The starting design is a 78-residue helical minibinder, and its target is a phosphoesterase from Lachnospiraceae. All structures and binding outcomes here are computed rather than measured, so they may be mistaken.

Target sequence: MENNAAEQIKVLVVSDSHGRNENLKKAVANMRGSHCRMFHLGDFQCDPDDIYDLAGVPVDMVRGNCDSSLCGVPLSKIVEIGGYRILLTHGHQYAGFDSIGSMSELARANDVSIVMCGHTHIPHVEQRNGVYVVNPGSISRPRQEGHQPSYLVMNIEQGRVDFVPVYLT

Starting binder: QSLAELLQRLREAAHSSAEEFDAVRREIYKNKRDKLSLEDIREILRLQVESELFQGTINPEVAKYYYAEIEEVIRKLQ

The binder lies across a target loop running from S68 to S76. Binder helix 2 meets it with R25 and Y29, and helix 3 with I41, L45, Q48 and E52. The binder's following loop reaches target I78, L87 and N110, while helix 4 covers target Q93 and Y94 and forms a salt bridge with target R63.

Every change is made in the binder. Each variant is built from and compared with the reference, the best design so far.

## Variant 1: Q48S/E52M

Does Q48S/E52M make the binder bind the target better?

Result: No, it is predicted to bind worse.

In helix 3, binder Q48 rests against target P74, and binder E52 hydrogen-bonds to the backbone of target L75 and S76. Serine has less reach than glutamine, and methionine cannot replace those bonds. Either loss could matter, but the variant has no reliable pose to examine.

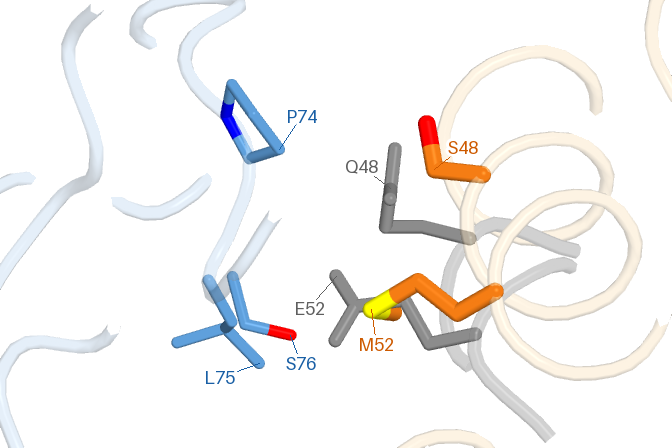
Q48S/E52M near target P74, L75 and S76, with old side chains in gray, new ones in orange and target residues in blue. Only one of the repeated predictions is pictured each time, with dashes for its possible hydrogen bonds; some don't hold up in repeat predictions, and the text doesn't count them.

## Variant 2: Y29W/E69I

Would you keep the Y29W/E69I variant or drop it?

Result: Drop it; predicted binding suffers.

Binder Y29, in helix 2, lies over target L70, C71 and G72, while binder E69, in helix 4, pairs with target R63. Tryptophan adds bulk against the loop and isoleucine removes a charge. The variant cannot be placed with confidence, and the two effects cannot be separated here.

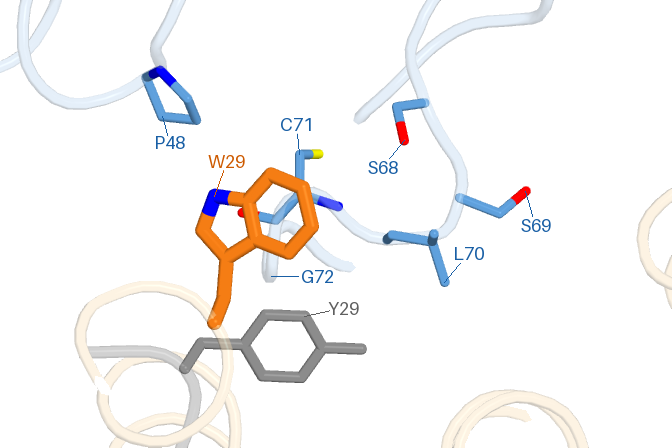
Y29W beside target P48, L70, C71 and G72.

## Variant 3: V62R/Y66W

What happens to binding in the V62R/Y66W variant?

Result: It likely goes down.

Both positions are in helix 4. Binder V62 sits against target Q93 and Y94, and binder Y66 contacts target L75 and hydrogen-bonds to Q93. A long, charged arginine and a larger ring lacking the hydroxyl may fit this patch poorly, though no dependable pose emerges to check.

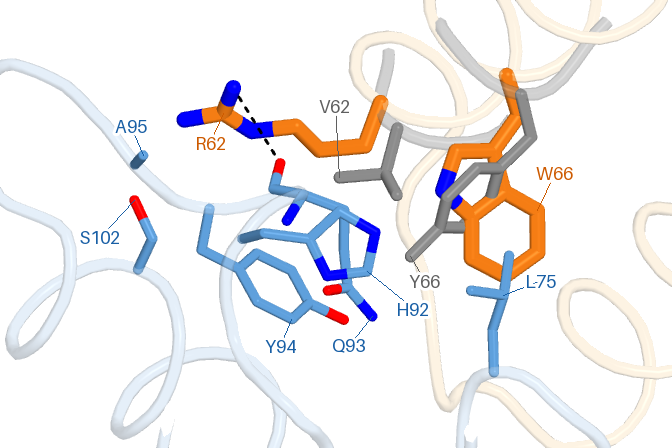
V62R/Y66W near target L75, H92, Q93 and Y94.

## Variant 4: Y65F

Will Y65F let the binder engage the target more strongly?

Result: Yes, more strongly in the prediction.

Binder Y65, in helix 4, only grazes target H92. Phenylalanine settles against both H92 and Q93 of the target, and binder Q48 gains contact with target L75. Removing the hydroxyl may let the ring sit closer in this design. This variant becomes the reference.

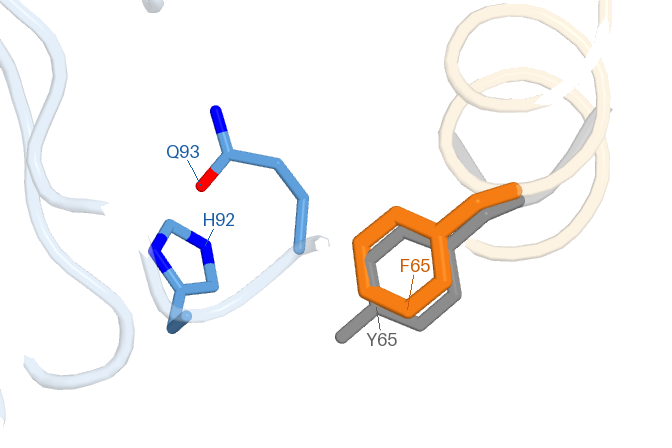
Y65F beside target H92 and Q93.

## Variant 5: R25F/P60A/I70V

Does R25F/P60A/I70V retain less affinity for the target than the reference?

Result: No, it is predicted to hold far more.

Binder R25, in helix 2, lies along target G72 to P74 and hydrogen-bonds to the G72 backbone. Phenylalanine gives up that bond and rests on target L70 and G72. Binder R26 gains a salt bridge with target D49, binder Y29 reaches target P48, and binder L36 meets target L70. Binder Y29 and T57 lose target G72 and L87, respectively.

Binder positions 60 and 70, in helix 4, make no steady target contact before or after. Better burial of target L70 is a plausible explanation, but replacing proline could also steady the helix, so no single change gets the credit. All three carry forward.

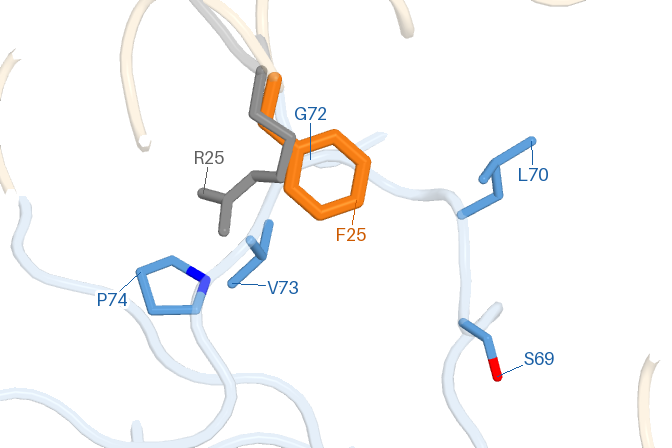
R25F against target L70, G72, V73 and P74.

## Variant 6: Y66T

Does Y66T improve binding?

Result: No, predicted binding is far worse.

Threonine keeps a hydroxyl at this helix 4 position, but is probably too short to reproduce tyrosine's contact with target L75 or its hydrogen bond to target Q93. This change alone leaves the binder without a convincing pose.

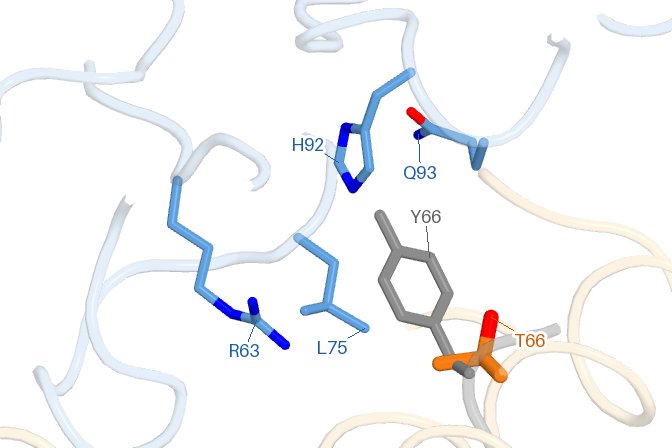
Y66T overlaid on the reference pose, near target R63, L75, H92 and Q93.

## Variant 7: F65N

Is F65N one to keep or drop?

Result: Drop it; modelled binding suffers badly.

Binder F65 presents a broad ring to target H92 and Q93. Asparagine is small, polar and less favorable in a helix, so it could cost both contact and stability. The variant's placement is too uncertain to tell which.

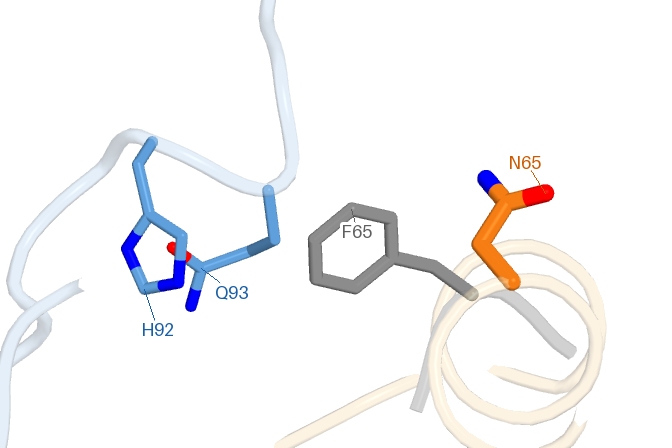
F65N overlaid on the reference pose, beside target H92 and Q93.

## Variant 8: V62T

What happens to binding with V62T?

Result: It likely falls a long way.

Threonine has nearly valine's shape, with a hydroxyl replacing one methyl group. It still meets target Q93 but loses target Y94, and binder L36 also slips off target L70. Since size hardly changes, the inference is that this spot favors a nonpolar surface against the target's ring.

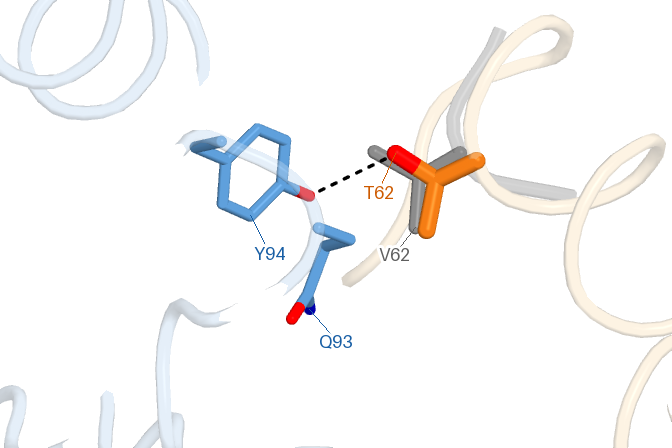
V62T beside target Q93 and Y94.

## Variant 9: R26Y/Y66V

Will R26Y/Y66V let the binder engage the target more strongly?

Result: No, far less strongly, by prediction.

Binder R26, in helix 2, touches target P48, pairs with D49 and hydrogen-bonds to the C71 backbone. Tyrosine cannot keep the salt bridge, while valine at binder position 66 removes the ring facing target L75 and Q93. No trustworthy pose results. Shortening Y66 is already costly alone, so this says little about R26.

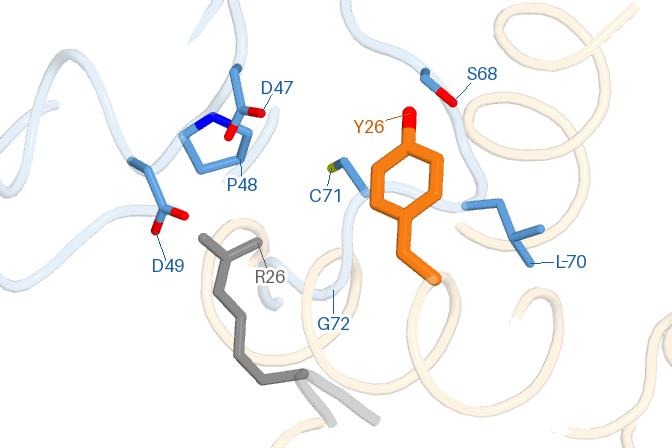
R26Y overlaid on the reference pose, near target P48, D49 and C71.

## Variant 10: I41L/E52Q/N59M

Does I41L/E52Q/N59M retain less affinity than the reference?

Result: Yes, it is expected to retain far less.

In helix 3, binder L41 keeps isoleucine's contact with target L70. Binder Q52 keeps the backbone hydrogen bond to target S76 but loses the one to L75. In the binder's loop, N59 just brushes target L106, whereas methionine lies against target Y94. Binder L45 and T57 also lose target L70 and K77, respectively.

Glutamate can accept hydrogen bonds on both oxygens, which may suit this backbone better than glutamine's amide, but the change is not isolated.

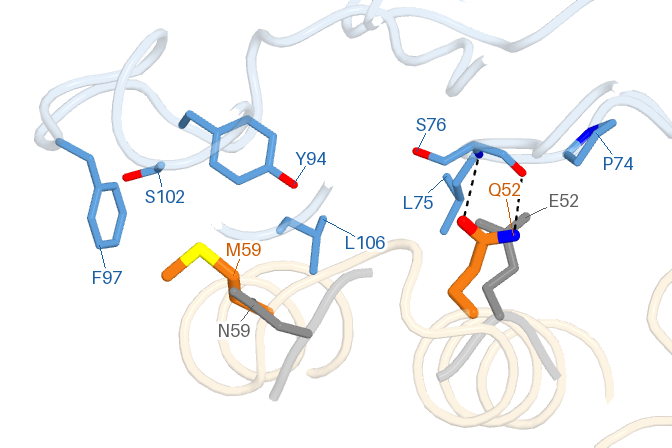
E52Q/N59M near target L75, S76, Y94 and L106.

## Variant 11: E69I

Does E69I on its own make the binder bind better?

Result: No, predicted binding stays about the same.

The salt bridge from binder E69 to target R63 disappears, and isoleucine finds no lasting contact. New hydrogen bonds, from binder Q48 to target R63 and from binder Y66 to target H92, may compensate. This also casts suspicion on Y29W in variant 2, although the background differs. The reference keeps E69.

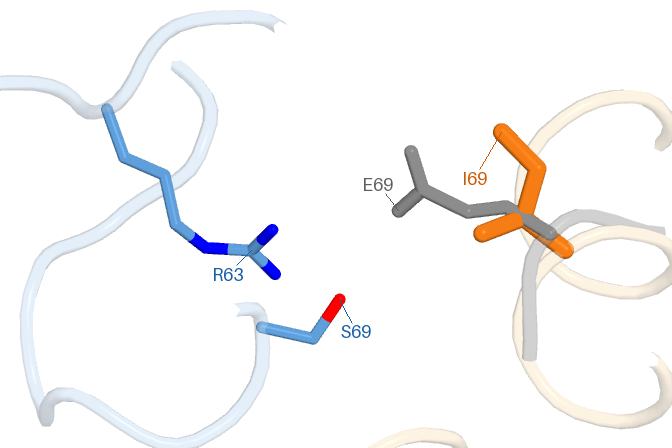
E69I near target R63 and S69.

## Variant 12: L36P/Y66K/E69I

Would you keep L36P/Y66K/E69I or drop it?

Result: Drop it; computed binding suffers heavily.

Binder L36 reaches target L70 from a loop, which proline could reshape. Lysine removes the binder's Y66 ring from target L75 and Q93, and isoleucine again removes the charge facing target R63. The pose is unresolved. Since E69I is tolerated alone, the other two changes are likelier causes.

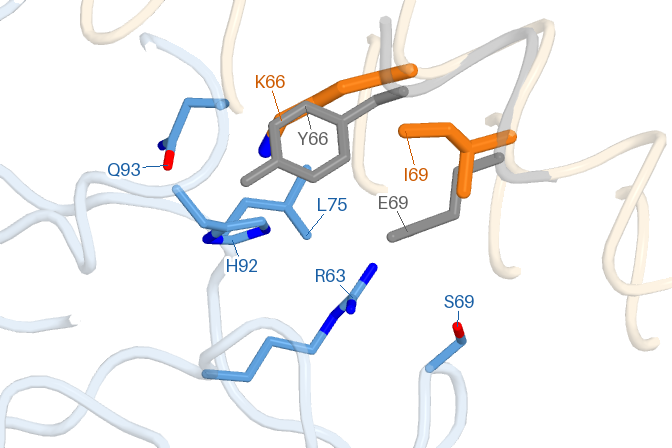
Y66K/E69I overlaid on the reference pose, near target R63, L75, H92 and Q93.

## Variant 13: Q48M/G56S

What happens to binding in the Q48M/G56S variant?

Result: It likely drops sharply.

Binder Q48 hydrogen-bonds to the backbone of target V73 and touches L75, while the backbone of binder G56, in a loop, bonds to target N110. The variant adopts a different pose, where M48 has no steady contact and S56 only skims target R63, S69, G72 and P74. Methionine lacks the amide, and serine may resist a turn that glycine allows. Either could dislodge the binder.

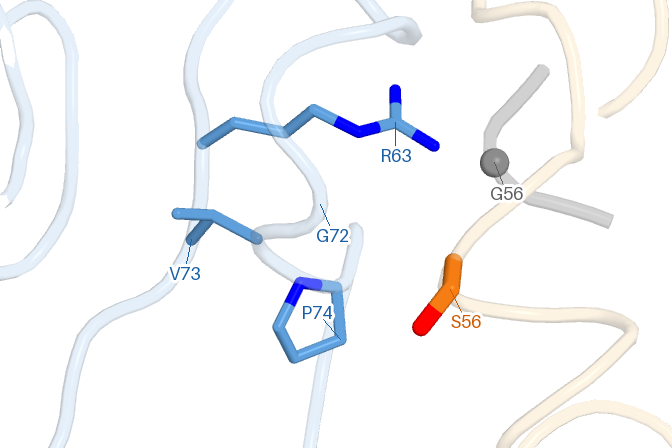
G56S near target R63, G72, V73 and P74, with the earlier binder overlaid on the variant's pose.

## Variant 14: V73K

Will V73K let the binder engage the target more strongly?

Result: Yes, the prediction is stronger binding.

Binder V73, late in helix 4, has only glancing contact with target S69, and lysine touches target S68 and S69 just as lightly. These contacts do not explain the gain. Lysine may simply suit a helix surface better. This variant becomes the reference.

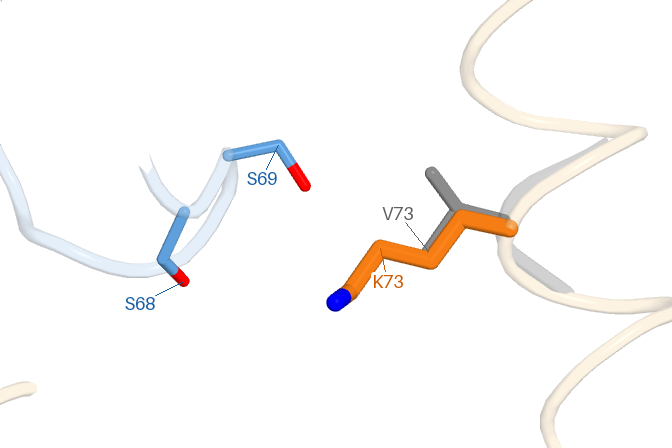
V73K beside target S68 and S69.

## Variant 15: F25Y/F65Y

Does F25Y/F65Y retain less affinity than the reference?

Result: No, it is predicted to hold more.

Binder Y25 keeps phenylalanine's contacts with target L70 and G72, adds V73, and hydrogen-bonds to the backbone of target S69, C71 and G72. Binder Y65 keeps target H92 but loses Q93. Binder Y29 and T57 regain target G72 and L87, respectively.

The hydroxyl at position 25 is the likelier source of the gain, especially as F65Y undoes an earlier improvement, but neither change is tested alone here. Both carry forward.

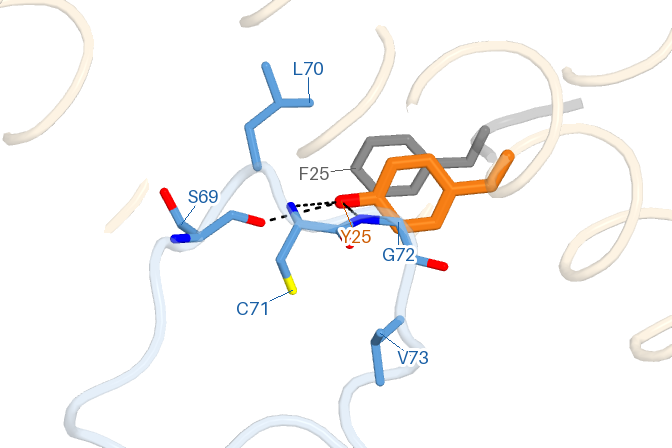
F25Y against target S69, L70, C71, G72 and V73.

## Variant 16: D22L/L45M

Does D22L/L45M make the binder bind better?

Result: No, it is predicted to bind far worse.

In helix 2, binder L22 touches target P74 just as aspartate does. In helix 3, binder M45 keeps target S69 but loses leucine's contact with L70. Binder I41 also loses target L70, binder T57 loses target L87, and binder K73 comes near the likewise positive target R63. Looser packing and charge repulsion could both contribute.

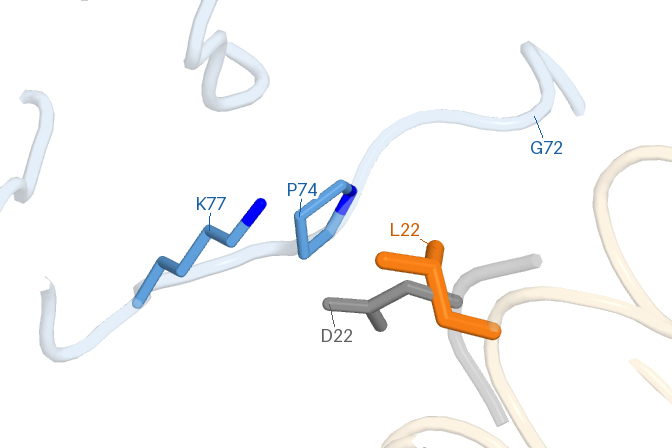
D22L near target G72, P74 and K77.

## Variant 17: Y66K

Would you keep Y66K on its own, or drop it?

Result: Drop it; predicted binding suffers severely.

Lysine has length but lacks the flat ring that binder Y66 sets against target L75 and Q93, and it brings positive charge toward target R63. No credible pose is found. As with threonine, losing the tyrosine appears to be enough to unsettle the interface.

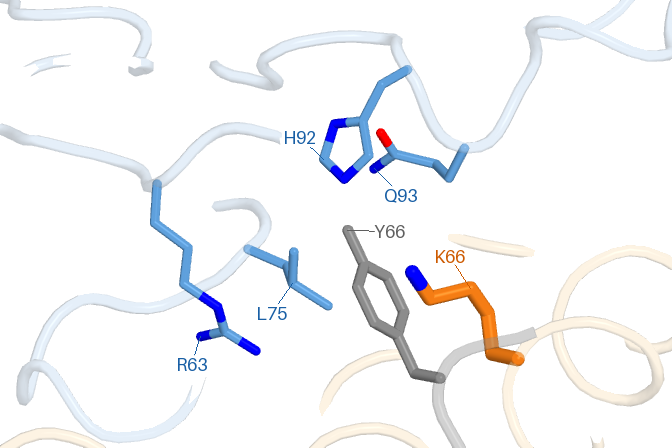
Y66K near target R63, L75, H92 and Q93.

## The final design

The best design is variant 15, predicted to bind far better than the start and with a confidently modelled interface. Its net changes are R25Y/P60A/I70V/V73K, with position 65 back to tyrosine.

Final binder: QSLAELLQRLREAAHSSAEEFDAVYREIYKNKRDKLSLEDIREILRLQVESELFQGTINAEVAKYYYAEVEEKIRKLQ

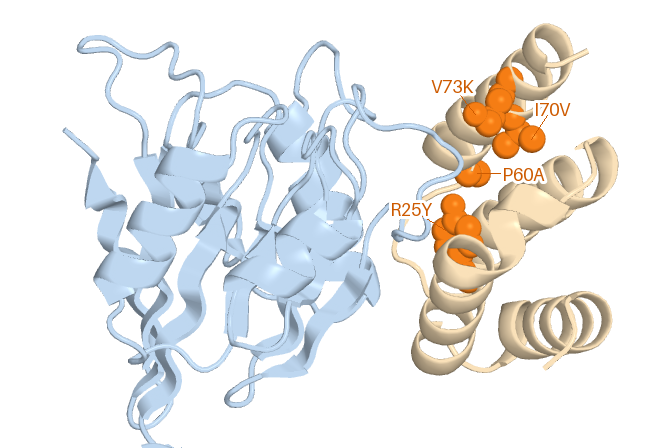
The final complex, with the target in pale blue, the binder in pale orange and side chains that differ from the start as orange spheres.

## What this target wants

The predictions favor a binder that surrounds target L70 with nonpolar surface and hydrogen-bonds to the nearby backbone. Tyrosine at binder position 25 does both, with binder Y29, L36, I41 and L45 completing the cover. Binder Q48 and E52 bond to the backbone from target V73 to S76, and binder G56 and T57 extend the contact to target N110, I78 and L87. Binder R26 and K30 supply positive charge opposite target D49. Evidence for these supporting positions comes from modelled contacts and combined changes.

The clearest single-change evidence concerns the target's H92 to Y94 patch. Here the predictions favor nonpolar valine at binder position 62, phenylalanine or tyrosine at 65, and tyrosine at 66, where every replacement tried comes with weaker predicted binding. Binder E69's salt bridge appears dispensable, and lysine is favored over valine at binder position 73.

The predictions argue against making binder position 62 polar or removing the rings at 65 and 66 and, more tentatively, against loosening the cover over target L70 or giving up the hydrogen bonds to the loop's backbone.